The target is the 50S ribosomal protein L30P from Parvarchaeum, or possibly one domain of it. The site is a mixture of helices and loops, with a hydrophobic patch and many lysines.

Target sequence: MEKLAVIKIRSSISKSNLINKSLRVLGLKKLYSCTIINDSEVNRGILKNIESVITYGEIDANTLSKLLIKRGMISNKKRIAASEQDINAFCDSFLKNEKKLNELGIKNMFNLHPPIKGFEKKGKKAPFSLKGAFGYRGKEINNLLERMI

Starting antibody Fv: VH: DVQLQESGPSLVKPSQTLSLTCSVTGDSITKSFWSWIRKFPGNRLEYMGFVNYFGNTDYNPSLKSRISITRDTSKNQYYLDLNSVTTEDTATYYCANGYFEYWGQGTLVTVSA VL: DIVLTQSPATLSVTPGNSVSLSCRASQSVDYDLHWYQQKSHESPRLLIKYADILESGIPSRFSGSGSGTDFTLSINSVETEDFGMYFCQQDDSSPPTFGGGTKLEIK

Modelled complex:
């Protein structure tokens, strides 16, 4: 049922091979790339290994719809073309596990801009729980995504 | 299990439009995106294009504006139209899902006067 | 377009021996390289996805390796059912492209 949006917010150049392999499995190649994954024990374990370079939380239907409209790419230069109503209906079904993103022929990787007004006060090297940016942020992922789409 | 079957003419004259149908059974075509691939004599494979859930298409630039891929969800079918064919379009045509995980049997189309 | 060059074009082998098939990309495709088998009068069958992940139902004697530009499909102890064509395919860059194939035939 639940879906997590995961955003790479720090460079991984100097990080371990395990961290970089975990990012590869998730498709998080570039800084400020975003992927959508199922909330499972396996995926939570992967996210824990890379927590210091990502932020993540539960994406809602409204935010997902905006993400697909603005960043959904069916090829290198071509976006999804559909009415806002049809995209909203798809997103509702996706969050219920009735549809999959691969039905659209898109890569499950969305290139975002740096957030308008930046990250949290303590920066990208501190966890969200301590007023920083990395790690689990719950539903606050939607507010961050709005500033990065 | 999802199965794909190509159908259409086996012989097409130059300058005509090649039209093929892919019939999908075992699941709804609305649950994936769908591709056409062709295999030329000499074993060269070429991706042609796909159609997705919303009816959006992506086409190989090598086919320029000669190609059209469409679908009919009520018939659970999708289609290939290739305009202005030449003998160089002689190939075995396959339908497949968008990630090329499962393929139809293939159908040989010969373009000859 | 990314060109995939497969070698050798033809590989003759006695059943029971092991072989390796090469696929070389004209630019990095990262790990987005897949391997297919096509036997006579059959459609292509996916064997290996993302360079090294064995597709469900494929015998463990098949394996893949490599990243970037150089990739290898290995068949440990070839069986008579393994003869046919083998293709690599990339989908890192649009359009997806296929290699020219390697024919595996009985010696």
């Amino acid at each position: 049922m639940e879906k997590l949006a995961v955003i790479k917010i720090r460079s991984s150049i100097s990080k371990s091979n395990l961290i970089n392999k975990s990012l590869r499995v998730l498709g998080l190649k570039k800084l400020y790339s975003c992927t959508i994954i199922n909330d499972s024990e396996v995926n939570r374990g992967i996210l824990k290994n890379i927590e210091s370079v990502i932020t993540y939380g539960e994406i809602d239907a409204n935010t997902l719809s905006k993400l697909l409209i603005k960043r959904g790419m069916i090829s290198n230069k071509k976006r999804i073309a559909a009415s806002e109503q049809d995209i909203n209906a798809f997103c509702d079904s996706f969050l219920k596990n009735e549809k999959k993103l691969n039905e659209l022929g898109i890569k499950n990787m969305f290139n975002l801009h740096p957030p308008i007004k930046g990250f949290e006060k303590k920066g990208k090297k501190a966890p969200f729980s301590l007023k920083g940016a990395f790690g689990y942020r719950g539903k606050e992922i939607n507010n961050l995504l709005e500033r990065m789409i | 299990d999802v199965q794909l079957q190509e159908s259409g003419p086996s012989l097409v004259k130059p300058s005509q439009t090649l039209s093929l149908t892919c019939s999908v059974t075992g699941d709804s075509i609305t649950k994936s995106f769908w591709s056409w691939i062709r295999k030329f004599p000499g074993n060269r494979l070429e991706y042609m294009g796909f159609v997705n859930y919303f009816g959006n298409t992506d086409y190989n630039p090598s086919l320029k504006s000669r190609i059209s891929i469409t679908r009919d969800t009520s018939k659970n079918q999708y289609y290939l139209d290739l305009n202005s064919v030449t003998t160089e379009d002689t190939a075995t045509y396959y339908c497949a899902n968008g990630y090329f995980e499962y393929w139809g049997q293939g159908t040989l189309v010969t373009v000859s006067a | 377009d990314i060109v995939l060059t497969q070698s050798p074009a033809t590989l003759s082998v006695t059943p029971g021996n092991s072989v390796s098939l090469s696929c070389r990309a004209s630019q990095s495709v990262d790990y987005d390289l897949h391997w297919y088998q096509q036997k006579s009068h059959e459609s292509p069958r996916l064997l290996i996805k993302y360079a090294d992940i064995l597709e469900s139902g494929i015998p463990s004697r098949f394996s893949g390796s490599g990243s970037g530009t150089d990739f290898t499909l290995s068949i440990n102890s070839v069986e008579t059912e393994d003869f046919g064509m083998y293709f690599c395919q990339q989908d890192d860059s649009s359009p997806p492209t296929f290699g020219g194939g390697t024919k595996l035939e009985i010696k």

Numbering is sequential along each chain, rather than following an antibody scheme. All structures and binding effects here are computed, not measured.

At the start, VH Y53 and F54 in CDR-H2 lie against the hydrophobic patch around target F90 and L104, flanked by backbone hydrogen bonds from VH N52, N56 and T57. VL D30, D32 and D92 form salt bridges with target K29.

## Step 1: Across the VH loops

In this binder, VH K31R/F50W/N52S/Y99D is predicted to reduce binding sharply. VH F50 had rested against target I74, N52 had hydrogen-bonded to the target L104 backbone, and Y99 had met target N102, while K31 only grazed target E103. The variant has no reliable pose, and the blame cannot be divided among the substitutions.

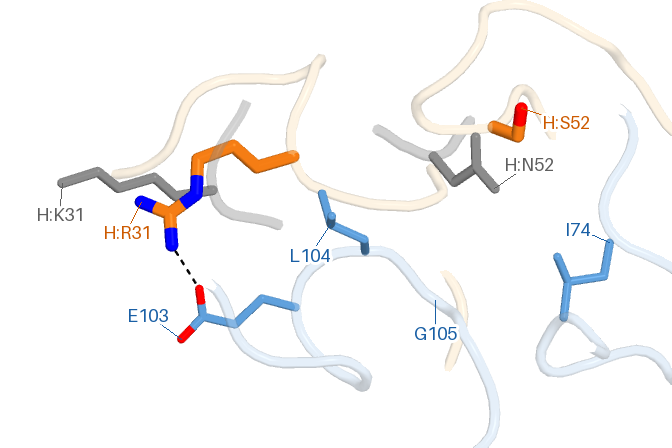
VH K31R and N52S near target I74, E103, L104 and G105, with old side chains gray, new ones orange and target residues blue. Throughout, dashed lines are the polar contacts of just the one model drawn; a bond that most other predictions lack is treated as absent in the text.

## Step 2: CDR-H2 and VL

The predicted binding call for VH F54G/N56R with VL Y31F/D52A is a large loss. No convincing complex emerges. Glycine removes the VH ring that spanned target I80, A82, D86, I87, F90 and L104, an obvious suspect. But VH N56 at target A81 and both VL residues near target R24 change too.

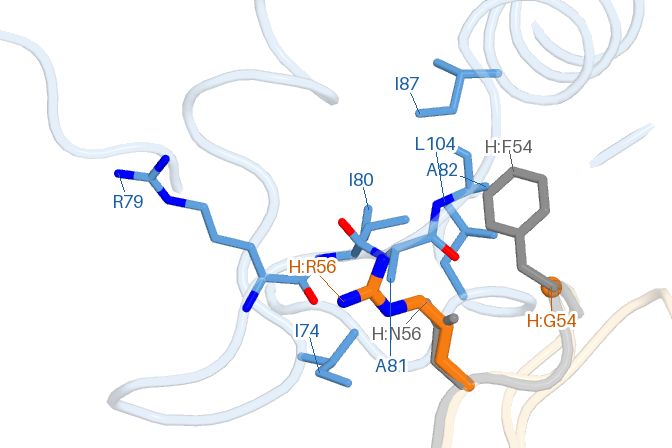
VH F54G and N56R, laid onto the earlier pose, near target I74, I80, A81, I87 and L104.

## Step 3: VH 31

VH K31Y takes predicted binding down against the running best. Lysine skimmed target E103, and tyrosine does little more at E103 and K99. Losing a positive charge near glutamate may matter. Elsewhere, VH Y99 gains a hydrogen bond to the target I106 backbone, while VL D92 loses its salt bridge to target K29.

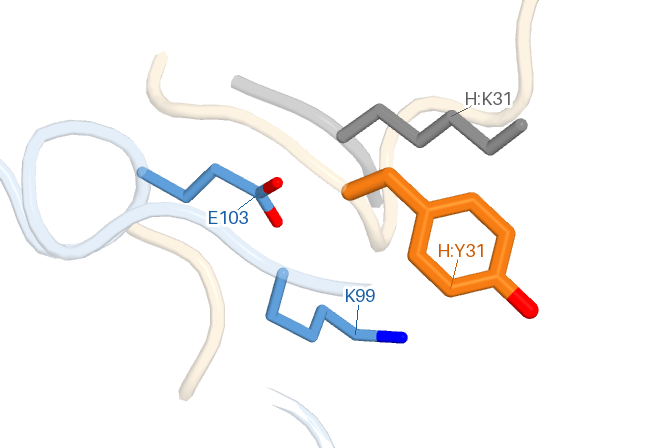
VH K31Y beside target K99 and E103.

## Step 4: VH 32

In this binder, VH S32N is predicted to boost binding, and it becomes the running best. This CDR-H1 serine brushed target E103; the longer asparagine also reaches N102, though lightly. VH Y53 gains a hydrogen bond to target K99. An amide plausibly suits this polar edge, but such faint contacts leave the cause uncertain.

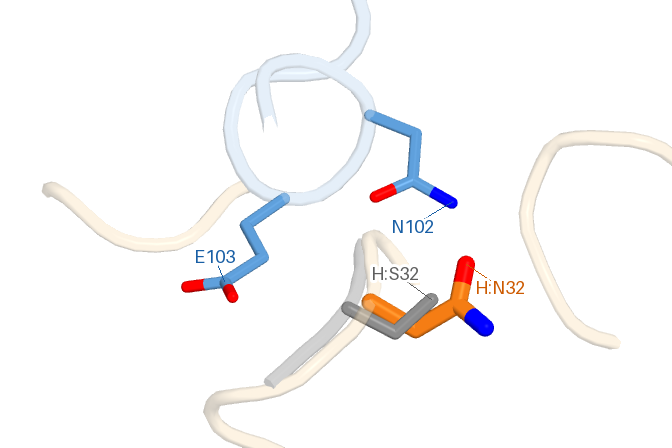
VH S32N beside target N102 and E103.

## Step 5: CDR-H1 and CDR-H2

The computed call for VH T30S/F33P/F50L/Y53A is a large loss. Three aromatic rings go at once: VH F33 from target G105, F50 from target I74, and Y53 from target F90, K99, E103 and L104. The variant cannot be placed with confidence, perhaps because so much contact surface is gone.

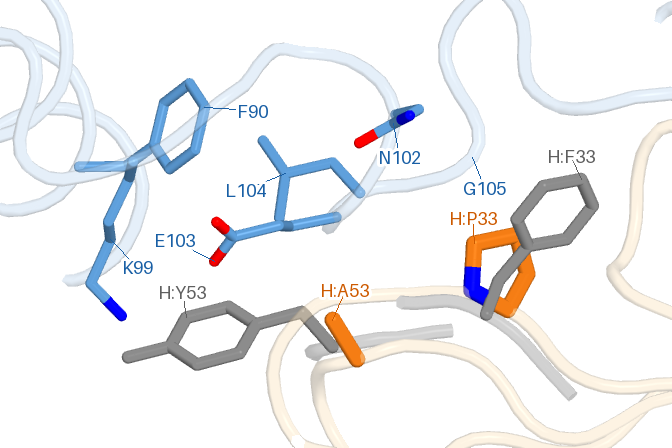
VH Y53A and F33P near target F90, K99, E103, L104 and G105.

## Step 6: VH aromatics and CDR-L3

VH F33L/Y53G/F54Y with VL D91V sends predicted binding far below the running best. The pose is again unresolved. VH loses its rings at 33 and 53, position 54 brings a hydroxyl to a largely nonpolar patch, and VL 91, whose backbone bonded to target K107, loses its charge. Any of these could contribute.

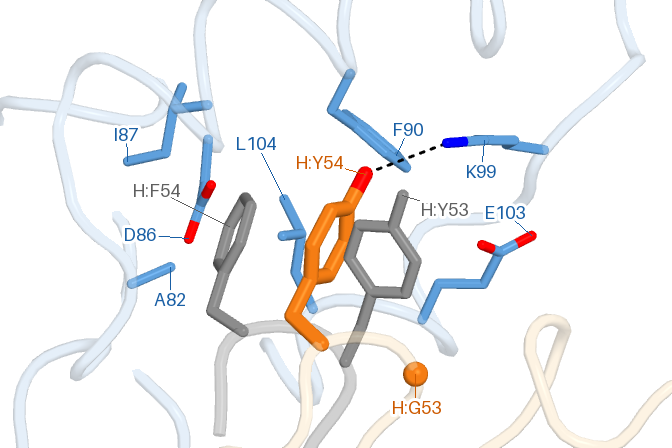
VH F54Y and Y53G near target A82, I87, F90, K99 and L104.

## Step 7: VH 56

In this binder, VH N56K alone is expected to reduce binding greatly. Asparagine sat against target A81 and hydrogen-bonded to its backbone; with lysine there is no dependable pose. A long, charged side chain probably cannot reproduce that short-range fit.

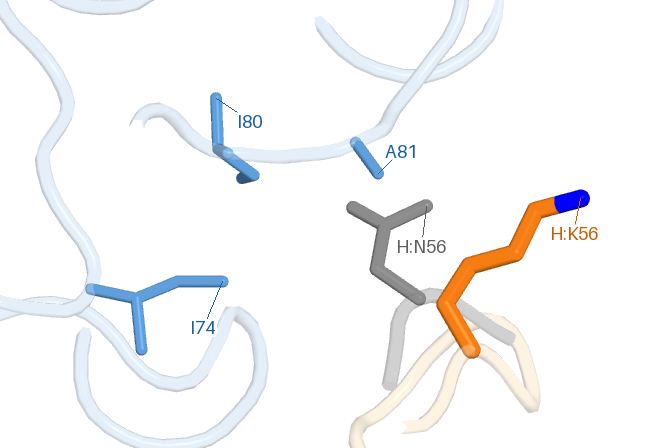
VH N56K near target I74, I80 and A81.

## Step 8: VH 58

The modelled call for VH D58G is a large loss. This CDR-H2 aspartate only grazed target S75, and glycine just brushes K78, while VL S94 gains contact and a hydrogen bond with target N76. The contacts do not explain the drop, though the carboxylate may have complemented this lysine-rich loop.

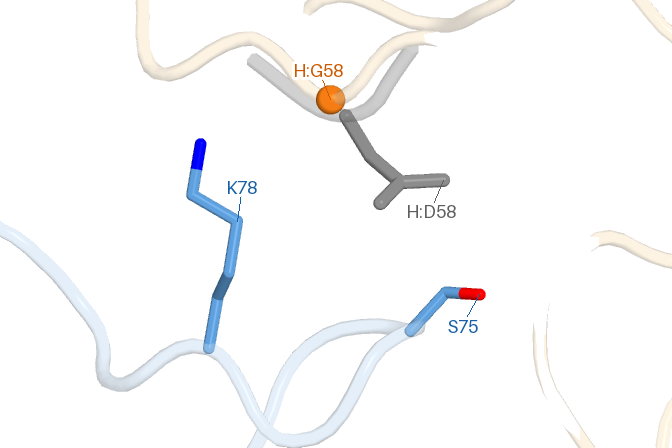
VH D58G near target S75 and K78.

## Step 9: All three VH loops

With VH T30D/N32H/N56W/Y99F, predicted binding falls far short of the running best. No trustworthy pose remains. Tryptophan replaces the amide that bonded to target A81, while the other changes alter the rim around target N102 and E103. The bulk at VH 56 is suspect, but is not tested alone.

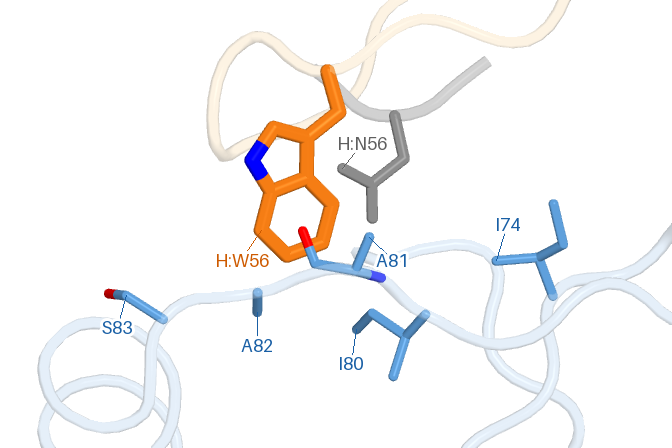
VH N56W near target I74, I80, A81 and A82.

## Step 10: VH 30

In this binder, VH T30S leaves predicted binding about the same, and is not kept. Threonine skimmed target K99 and E103, and serine skims only E103. The hydrogen bond from VH Y53 to target K99 disappears at no evident cost, suggesting it was not the main source of the gain in step 4.

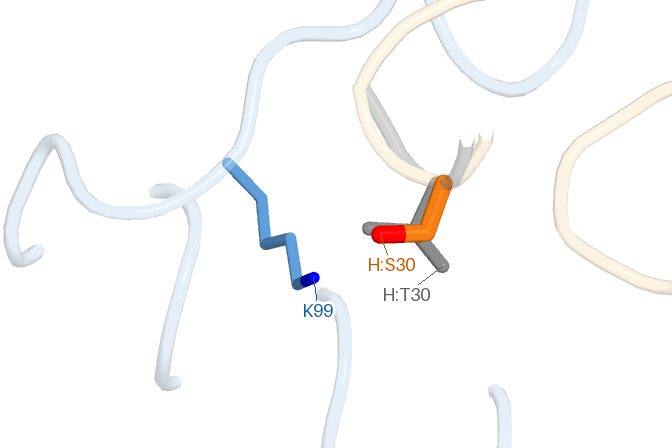
VH T30S beside target K99.

## Step 11: VH 53

The predicted call for VH Y53L is a large loss. Tyrosine lay across target F90, K99, E103 and L104, with a main-chain hydrogen bond to E103. Leucine yields no credible pose. Hydrophobicity alone seems insufficient here, and the ring's reach and flat face probably matter.

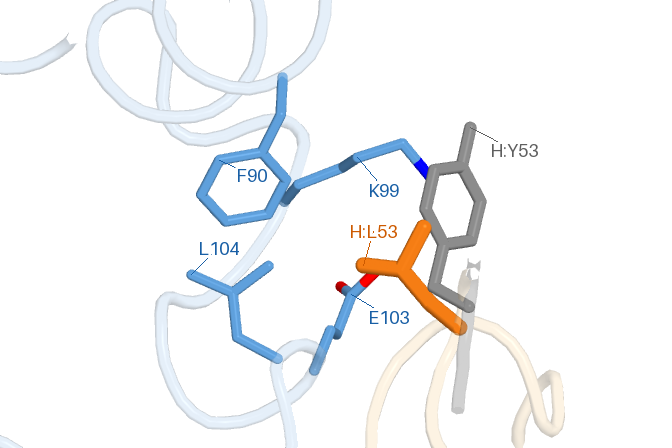
VH Y53L near target F90, K99, E103 and L104.

## Step 12: VH 33

VH F33W puts computed binding far below the running best. Phenylalanine fitted against target G105, where the absence of a side chain lets a ring approach the backbone closely. Tryptophan leaves the pose uncertain, possibly because the larger indole does not fit.

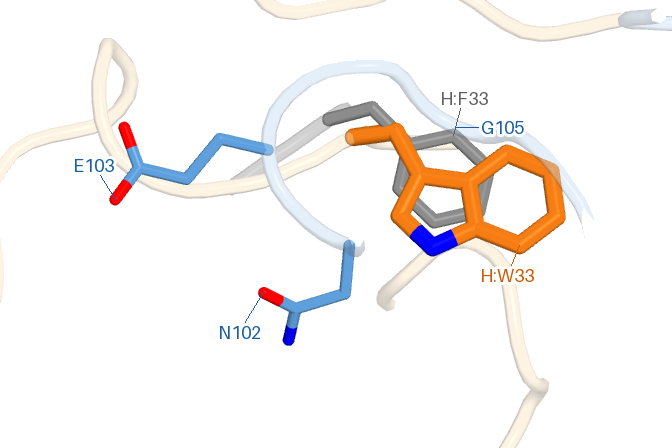
VH F33W near target N102, E103 and G105.

## Step 13: VH 99

In this binder, VH Y99N is predicted to boost binding, and it is carried forward. The CDR-H3 tyrosine leaned on target N102. Asparagine touches it only lightly, but VH F33 regains the N102 contact it had at the start. The smaller residue may let that ring settle closer.

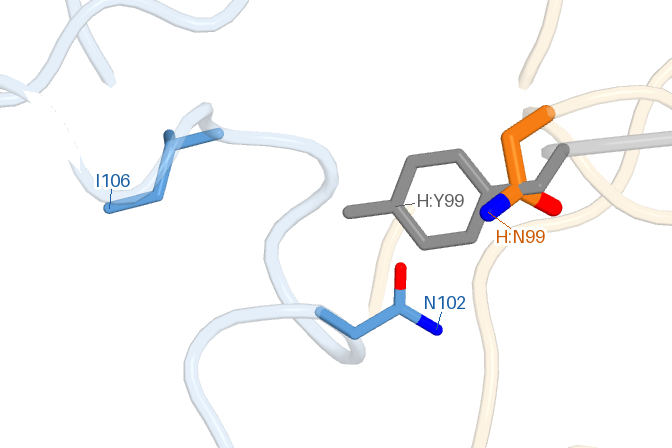
VH Y99N near target N102 and I106.

## Step 14: CDR-H1, CDR-H3 and CDR-L3

The computed call for VH K31R/F100L with VL D92Y/P96Y is a gain, and all four substitutions join the running best. VL P96 had no steady contact, whereas Y96 rests against target S75 and hydrogen-bonds to it. VL 92 goes from fleeting contacts to a backbone hydrogen bond with target N76. VH R31 stays peripheral, near target E98 and E103, and neither residue at VH 100 engages the target steadily.

Nearby, VL S94 pairs its backbone with that of target S75, VL D91 gains a salt bridge to target K107, and VH N56 reaches target I74. A better-seated CDR-L3 is a reasonable reading, but no single substitution can take the credit.

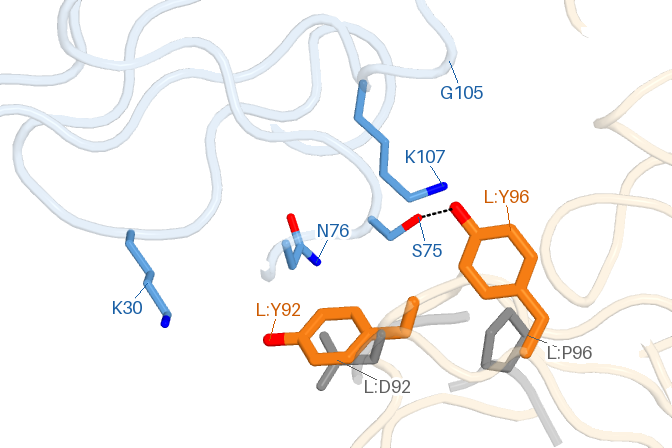
VL D92Y and P96Y near target K30, S75, N76, G105 and K107.

## Step 15: All three VL loops

VL Y31H/D52E/D91M/Y96I drops predicted binding far below the running best. The complex is no longer well defined. VL Y31 had lain against target R24, with D52 salt-bridged to the same arginine. Methionine cannot keep the salt bridge to target K107, nor isoleucine the side-chain hydrogen bond to target S75. Their separate costs are unknown.

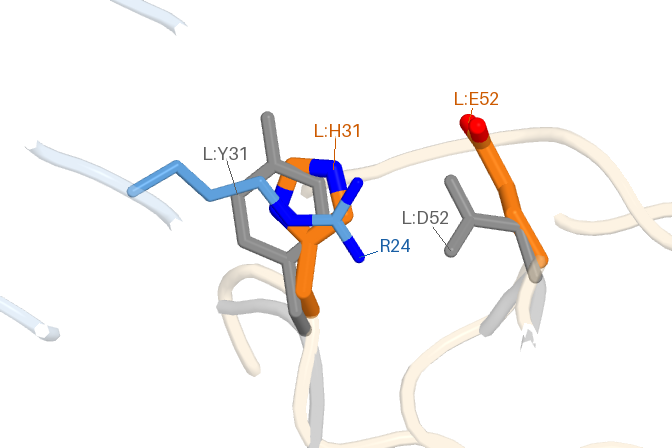
VL Y31H and D52E, laid onto the earlier pose, beside target R24.

## Step 16: VH 56 again

In this binder, VH N56L is expected to reduce binding substantially. Leucine keeps the contacts with target I74 and A81 and adds I80, but loses the hydrogen bond to the A81 backbone. Together with the lysine result, this suggests that a compact polar partner for the backbone matters more than extra hydrophobic contact.

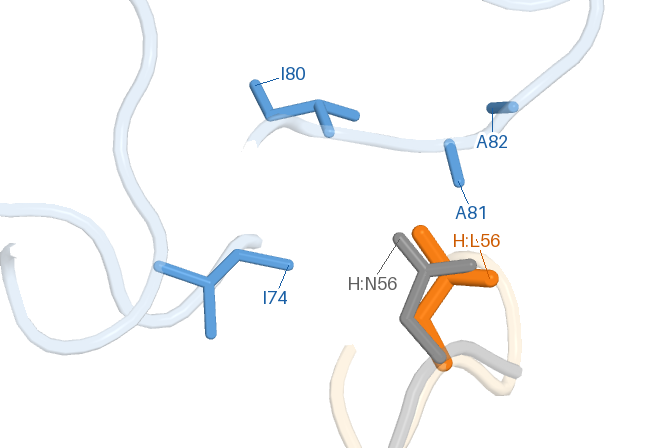
VH N56L near target I74, I80, A81 and A82.

## Step 17: VH 58 again

The modelled call for VH D58E is a large loss. Aspartate by now hydrogen-bonds to target S75. Glutamate keeps that bond and adds contact with S75 and K78, but the backbone pairing between VL S94 and target S75 disappears. The longer side chain may displace the loop. Since glycine also fares badly, both length and chemistry appear to count.

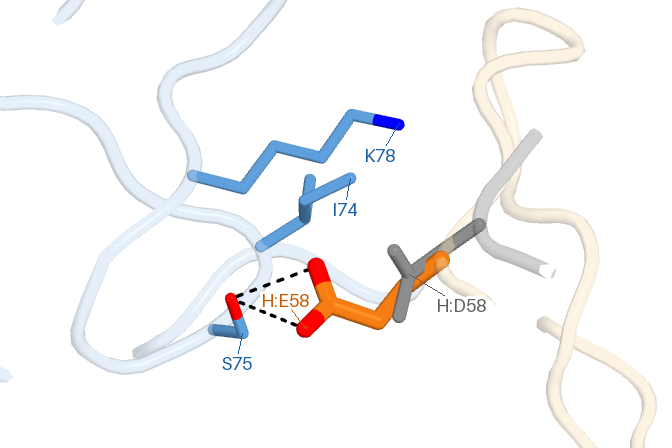
VH D58E near target I74, S75 and K78.

## What the predictions favor

The best design comes from step 14 and carries VH K31R/S32N/Y99N/F100L with VL D92Y/P96Y. Its interface is confidently modelled, and its predicted binding is far better than the start's.

Final sequence: VH: DVQLQESGPSLVKPSQTLSLTCSVTGDSITRNFWSWIRKFPGNRLEYMGFVNYFGNTDYNPSLKSRISITRDTSKNQYYLDLNSVTTEDTATYYCANGNLEYWGQGTLVTVSA VL: DIVLTQSPATLSVTPGNSVSLSCRASQSVDYDLHWYQQKSHESPRLLIKYADILESGIPSRFSGSGSGTDFTLSINSVETEDFGMYFCQQDYSSPYTFGGGTKLEIK

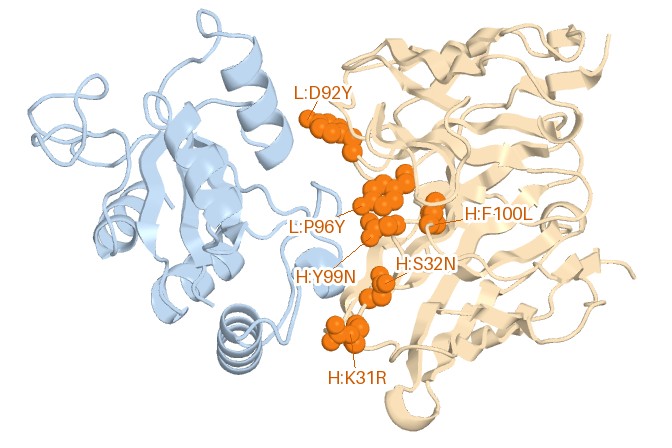
The whole final complex, with the target pale blue, the binder pale orange and side chains that differ from the start as orange spheres.

The predictions favor an aromatic core: VH Y53 and F54 over target F90 and L104, VH F33 against target N102 and G105, and VH F50 against target I74. Of these, only 33 and 53 were changed singly. Around the core, they favor short polar side chains: VH N52 and N56 for the target backbone at L104 and A81, VH D58 for target S75, and VH N32 and N99, which both hydrogen-bond to target N102 in the final model.

On VL, the favored design holds target S75 and N76 through Y92, S94 and Y96. Its aspartates meet the target's basic residues, D30 at K29, D52 at R24, and D32 and D91 at K107, although the evidence for VL comes only from combined substitutions.

The predictions argue against leucine at VH 53, tryptophan at VH 33, tyrosine at VH 31, lysine or leucine at VH 56, and glycine or glutamate at VH 58. On this surface, added contact appears unhelpful when it displaces a well-placed hydrogen bond to the target backbone.